A phenylalanine in a loop is the most distinctive residue of this site on a TrkA family potassium uptake protein from an Erysipelotrichia bacterium. The binder is a nanobody, and both chains are numbered sequentially, not by an antibody scheme. Every structure here, like every gain, loss or tie in affinity, is a computed estimate rather than a measurement.

Target: MSKINTNKLTIIVGCGRLGAELANSISDNNGDVIIIDQNKDSLRRLSFSFGGIATVKDGTDIDVLKEVNIEKAGTVIAVTDDENTNIMIALMAKKYFNVKNVILRVHDNSKQPLYNDTDIHVICPSELTSKAVKEMMGGGK

Starting nanobody: QVQLQESGGGLVQAGGSLRLSCAASGNTFTPGLMGWYRQAPGKEREFVAAINIGGGTKYADSVKGRFTISRDNAKNTVYLQMNSLKPEDTAVYYCASLKGKYWGQGTQVTVSS

Predicted complex (target, then binder):
């Protein structure tokens, strides 16, 4: 992903390693970003120069999502450690709030029927990593 | 739109203390990196102190040990406690977003000898 569209608000739910990296990158490129995590300690992953907005709240709470202005967000990224939470947030963003660009992290594809007939962008890190490792195993031939 | 409002400036004798406040309005959640700058007459605006969302701080060498930056995220307010003030601390003090998007109007601090 060599380009990030940051001309509208990006909301990130989950301030783990990936969420914090994305938030830091968006902030460094002068994008508007709000990041949500229930755990205050997770915010330590944000860089010293992070200039966006962070909130310690429940990202599954529809009132919290409205408070962070999800209705005007261009992108919502659900990257908590809980796959079911991520699916719920992604479906709310896409189906209820009509956000155009919704990105969902899952652990595997076992729950695909919940979201496979949507235009939600799905990331499965274990599948991506496995593909990369297999390529390295065969790439020396 | 975020607005930054400084307060707490004034006239104080050398050795004295002042506490500046910077209130952010226009949102209900925690802004990221915030800072204080100052500008003396005829000089360029210079960095004083910064505080990030996690409470990490940085200070200019000229104020280290005398000034303390802090924040109250419930009030969306950043503070600068200025102790052991010197005449060379005389300046207009500005609160700013360190991404440069928002600045306050400034508050005058004057330290008499």
């Amino acid at each position: 992903m060599s380009k990030i569209n940051t001309n509208k608000l990006t909301i990130i739910v989950g301030c783990g390693r990936l969420g914090a990296e994305l938030a830091n990158s968006i902030s460094d490129n002068n994008g508007d970003v709000i990041i949500i995590d229930q755990n205050k300690d997770s915010l330590r992953r944000l860089s010293f120069s992070f200039g966006g907005i962070a909130t310690v709240k429940d990202g599954t709470d529809i009132d919290v999502l409205k408070e962070v202005n999800i209705e005007k967000a261009g992108t919502v990224i659900a990257v908590t450690d809980d796959e079911n939470t991520n699916i719920m947030i992604a479906l709310m963003a896409k189906k209820y709030f009509n956000v155009k660009n919704v990105i969902l992290r899952v652990h595997d594809n076992s729950k695909q029927p919940l979201y496979n007939d949507t235009d939600i962008h799905v990331i499965c890190p274990s599948e991506l990593t496995s593909k990369a490792v297999k390529e390295m195993m065969g790439g020396g031939k | 739109q975020v607005q930054l409002q400084e307060s707490g400036g004034g006239l104080v004798q050398a050795g004295g203390s002042l506490r500046l406040s910077c209130a952010a309005s226009g949102n209900t959640f925690t802004p990221g990196l915030m800072g204080w700058y100052r500008q003396a007459p005829g000089k360029e605006r210079e960095f004083v102190a910064a505080i990030n969302i996690g409470g990490g701080t940085k200070y200019a060498d000229s104020v280290k040990g005398r000034f303390t930056i802090s924040r109250d995220n419930a009030k969306n307010t950043v503070y600068l406690q200025m102790n052991s003030l010197k005449p060379e601390d005389t300046a207009v003090y500005y609160c700013a977003s360190l991404k440069g998007k928002y600045w306050g109007q400034g508050t005058q601090v004057t330290v008499s000898s």

## Variant 1

The starting nanobody cannot be placed reliably on the target, so its CDR2 residue Asn52 has no known partner. What does Asn52→Val do?

Prediction: It is expected to reduce affinity, and Asn52 stays. The placement remains uncertain, leaving no contacts to explain why.

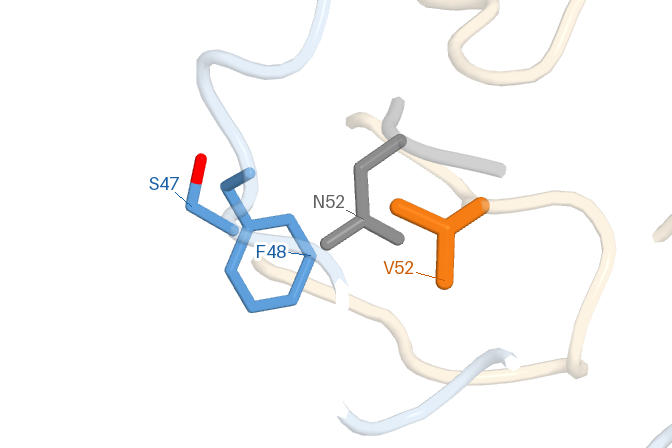
Asn52→Val near target Ser47 and Phe48, with the old side chain gray, the new one orange and target residues blue. Only one of the repeated predictions is pictured each time, with dashes for its possible hydrogen bonds; the text follows the consensus of the predictions, so the two can differ.

## Variant 2

Phe29, in the nanobody's CDR1, likewise has no assignable contacts. How does Phe29→Leu fare?

Prediction: This variant is expected to be a stronger binder and becomes the best design so far. A credible complex emerges, with Leu29 against target Ile53, Glu67 and Val68. Leucine's flexible hydrocarbon side chain probably suits this partly hydrophobic patch.

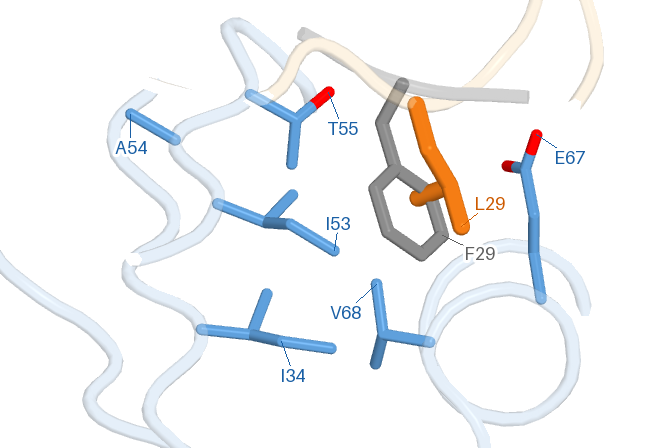
Phe29→Leu beside target Ile53, Glu67 and Val68.

## Variant 3

In CDR3, the nanobody's Lys101 forms a salt bridge with target Asp32. What follows from Lys101→Asn?

Prediction: The replacement is expected to reduce affinity, so lysine stays. The complex is no longer well defined, plausibly because short, neutral asparagine cannot supply the charge pairing.

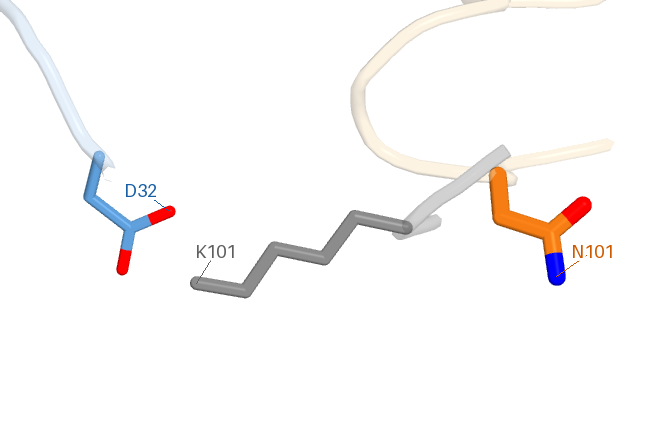
Lys101→Asn beside target Asp32.

## Variant 4

The nanobody's Thr30 and target Ala54 are hydrogen-bonded backbone to backbone. Does Thr30→Ile matter?

Prediction: It is expected to enhance affinity and is carried forward. The backbone bond persists, and nanobody Thr28 gains a backbone hydrogen bond to target Thr55 and contact with target Lys57, although nanobody Ile53 leaves target Ala54. Isoleucine favors an extended backbone and may settle CDR1 along the target's strand.

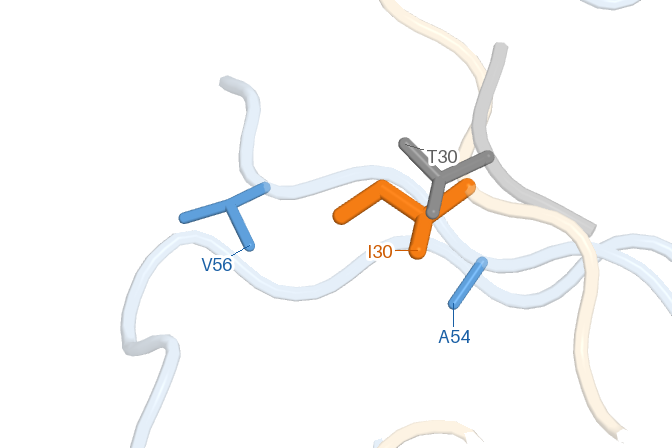
Thr30→Ile near target Ala54 and Val56.

## Variant 5

Besides its contacts with target Thr55 and Lys57, nanobody Thr28 hydrogen-bonds to target Glu67. What is the effect of Thr28→Asn?

Prediction: Affinity is expected to stay about the same, and Thr28 remains. Asparagine keeps the Thr55 and Lys57 contacts but loses the Glu67 bond, which therefore seems dispensable.

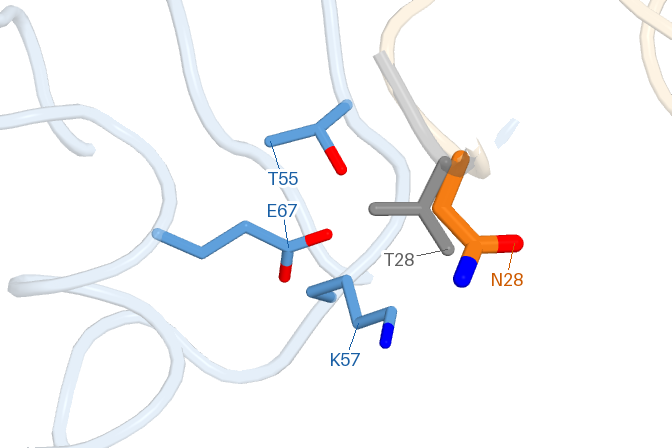
Thr28→Asn among target Thr55, Lys57 and Glu67.

## Variant 6

Nanobody Leu29 rests on target Ile53, Ile30 bonds to target Ala54, and Pro31 grazes target Gly52 and Ile53. What happens with Leu29→Phe, Ile30→Thr and Pro31→Phe together?

Prediction: A weaker binder is expected, and the set is dropped. Both phenylalanines meet target Ile53, Phe29 also reaches target Glu67 and Val68, and the Ala54 bond survives. However, nanobody Thr28 loses its backbone bond to target Thr55. Undoing two earlier gains is a likely cause, though no replacement is isolated.

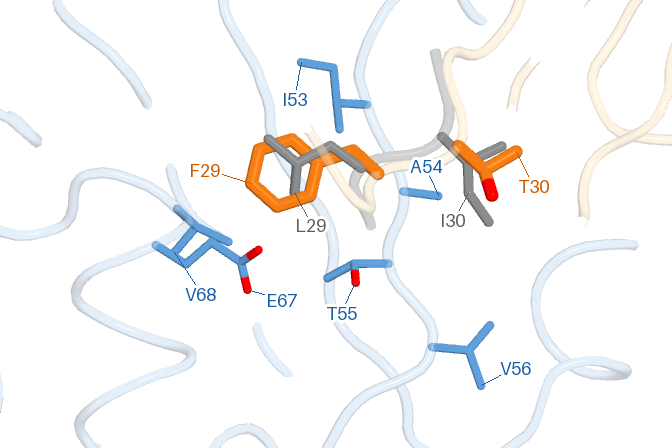
Leu29→Phe and Ile30→Thr near target Ile53, Ala54, Glu67 and Val68.

## Variant 7

Nanobody Thr28 contacts target Thr55, Lys57 and Glu67, Leu29 lies on target Ile53, and Gly56 in CDR2 brushes target Phe48. How do Thr28→Asn, Leu29→Ile and Gly56→Pro fare?

Prediction: They are expected to reduce affinity sharply and are discarded. The Glu67 bond goes, but Ile29 keeps its partner and Pro56 presses on Phe48. Nanobody Asn52 also gains a bond to the backbone of target Ser47, and nanobody Ile53 meets target Leu43. These contacts do not explain the loss. Asn28 alone is tolerated, so strain from proline or from isoleucine's branching is a possibility.

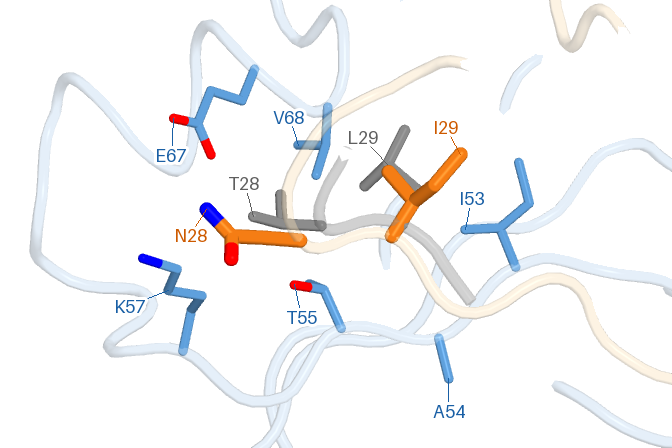
Thr28→Asn and Leu29→Ile near target Ile53, Thr55, Lys57 and Glu67.

## Variant 8

Nanobody Asn27 skims target Glu67, Leu29 sits on target Ile53, and Leu98 in CDR3 lightly contacts target Gly51 and Gly52. What comes of Asn27→Arg, Leu29→Tyr and Leu98→Gly?

Prediction: Little change in affinity is expected, and none is adopted. Arg27 only skims Glu67, and Gly98 brushes Gly51. Tyr29 keeps the Ile53 contact and adds a hydrogen bond to Glu67's backbone, while nanobody Lys99 loses one to the backbone of target Ser27. Gains and losses may cancel.

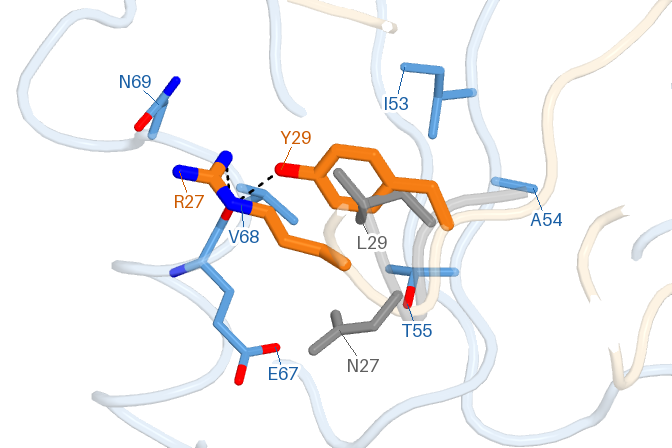
Leu29→Tyr and Asn27→Arg near target Ile53, Glu67 and Val68.

## Variant 9

Gly54, in the nanobody's CDR2, makes no lasting contact with the target. What does Gly54→Asn bring?

Prediction: The result is expected to be a stronger binder and is now the best design so far. Asn54 hydrogen-bonds to the backbone of target Leu43 and lies against target Arg44. Its amide probably satisfies an exposed carbonyl near the end of that helix.

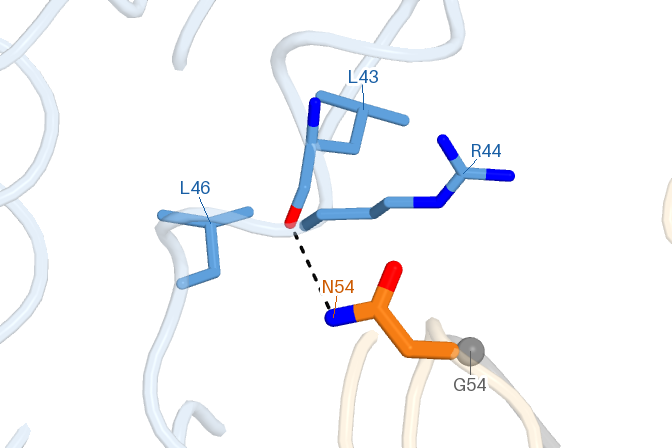
Gly54→Asn beside target Leu43, Arg44 and Leu46.

## Variant 10

Nanobody Thr28 still bonds to target Thr55 and Glu67 and leans on target Lys57. How does Thr28→Glu compare?

Prediction: No real shift in affinity is expected, so threonine stays. Glutamate retains the Thr55 and Lys57 contacts and adds a salt bridge with Lys57, but sits near negatively charged Glu67. Repulsion likely offsets the attraction.

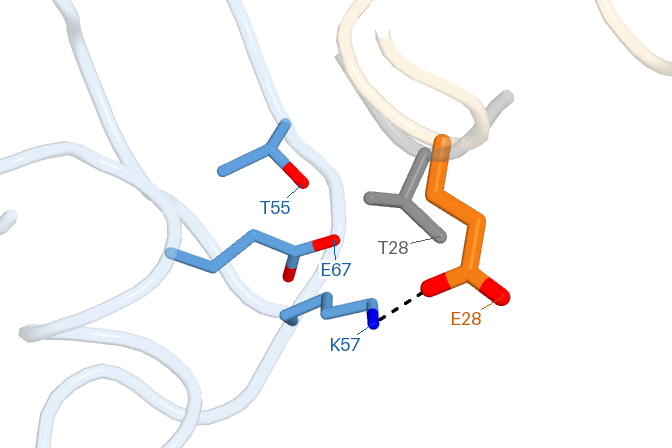
Thr28→Glu among target Thr55, Lys57 and Glu67.

## Variant 11

Nanobody Gly32 shares a backbone hydrogen bond with target Gly52. What does Gly32→Asp do?

Prediction: A much weaker binder is expected, and glycine is retained. The nanobody loses any dependable placement. The closely paired backbones probably leave little room for a charged side chain.

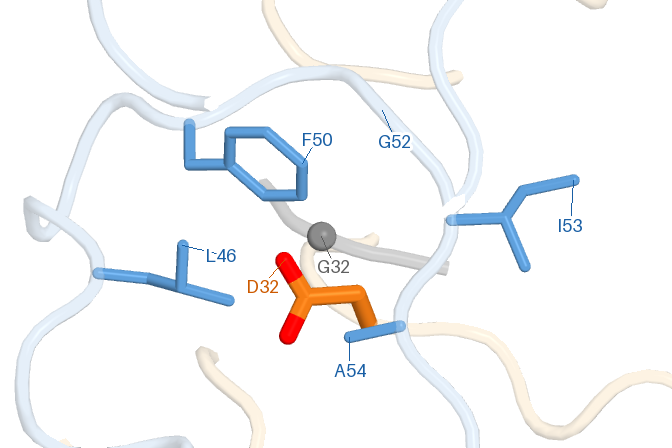
Gly32→Asp near target Leu46, Phe50, Gly52 and Ala54.

## Variant 12

Nanobody Asn52 rests on target Phe48, and Asn54 engages target Leu43 and Arg44. Nanobody Lys99 hydrogen-bonds to target Ser27, forms a salt bridge with target Asp28 and lies against target Gly51. What follows from Asn52→Ile, Asn54→Glu and Lys99→Ser?

Prediction: Together they are expected to reduce affinity greatly, and all are discarded. No trustworthy complex remains. Branched bulk at 52, loss of the amide donor at 54 and loss of the charge at 99 could each contribute.

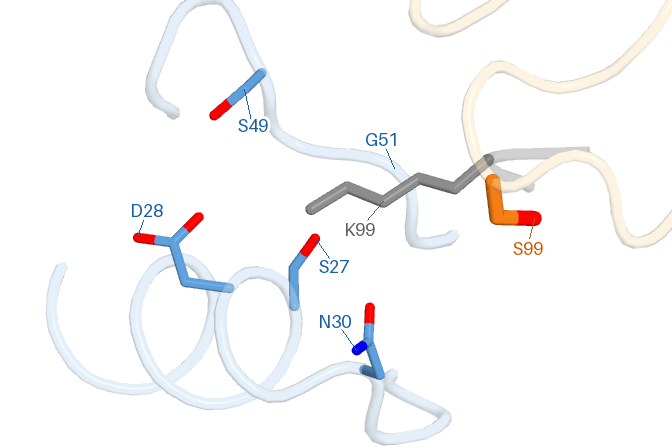
Lys99→Ser near target Ser27, Asp28 and Gly51, with the variant overlaid on the earlier design's pose.

## Variant 13

The nanobody's Asn52 lies against the ring of target Phe48. What about Asn52→Ser?

Prediction: Serine is expected to enhance affinity and is kept. It touches the same ring, so the contacts offer no clear explanation. A small polar residue may fit best here, consistent with the losses in the valine and isoleucine variants.

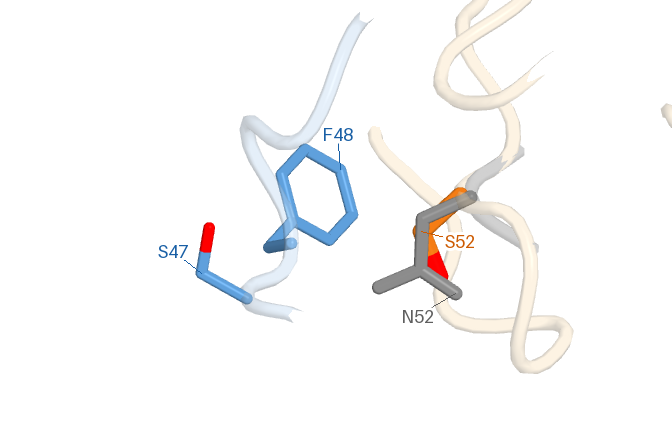
Asn52→Ser beside target Ser47 and Phe48.

## Variant 14

Nanobody Thr28 contacts target Thr55, Lys57 and Glu67, Pro31 grazes target Gly52 and Ile53, and Leu98 now has no steady partner. How do Thr28→Ser, Pro31→Leu and Leu98→Gly fare?

Prediction: This combination is expected to be a stronger binder and becomes the best design so far. Ser28 keeps its bonds to Thr55 and Glu67 but leaves Lys57, Leu31 settles onto Ile53, and Gly98 brushes target Gly51. Fuller hydrophobic contact may help, although no single replacement can be credited.

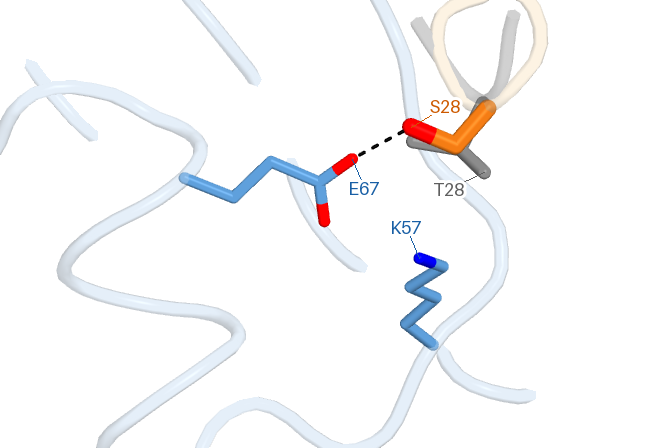
Thr28→Ser near target Lys57 and Glu67.

## Variant 15

Thr57, in the nanobody's CDR2, makes only glancing contact with target Phe48. Does Thr57→Val alter the picture?

Prediction: Affinity is expected to be essentially unchanged, and Thr57 stays. Similarly shaped valine is just as peripheral, suggesting that the hydroxyl matters little.

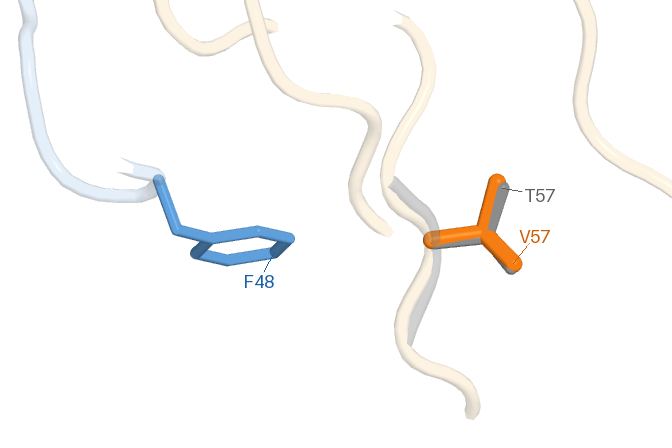
Thr57→Val beside target Phe48.

## The design and its target

The best design overall is variant 14, predicted to bind far more strongly than the start and with a confidently modelled interface. It carries Thr28→Ser, Phe29→Leu, Thr30→Ile, Pro31→Leu, Asn52→Ser, Gly54→Asn and Leu98→Gly.

Final nanobody: QVQLQESGGGLVQAGGSLRLSCAASGNSLILGLMGWYRQAPGKEREFVAAISINGGTKYADSVKGRFTISRDNAKNTVYLQMNSLKPEDTAVYYCASGKGKYWGQGTQVTVSS

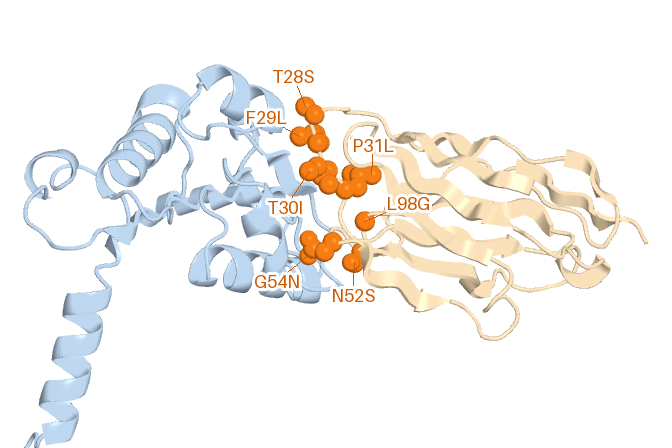
The final complex, with the target pale blue, the nanobody pale orange and side chains that differ from the start as orange spheres.

The predictions favor a CDR1 that runs along the target's strand and adjoining loop, with nanobody positions 28, 30, 32 and 33 making backbone bonds to target Thr55, Ala54, Gly52 and Phe50, respectively. Aliphatic side chains suit nanobody positions 29 to 31, covering target Ile53 and Ala54. Position 32 favors glycine, while 28 accepts several polar residues.

Target Phe48 is met by nanobody Leu33, Lys58 and a small serine at 52. Nanobody Ile53 covers target Leu46 and Phe50, and an amide at 54 bonds to the backbone of target Leu43 and Leu46. In CDR3, lysines at 99 and 101 pair with target Asp28 and Asp32.

The predictions argue against aspartate at nanobody position 32, branched hydrophobic residues at 52 and removal of the CDR3 lysines, although the evidence for Lys99 comes only from a combined variant, as does the case against proline at 56.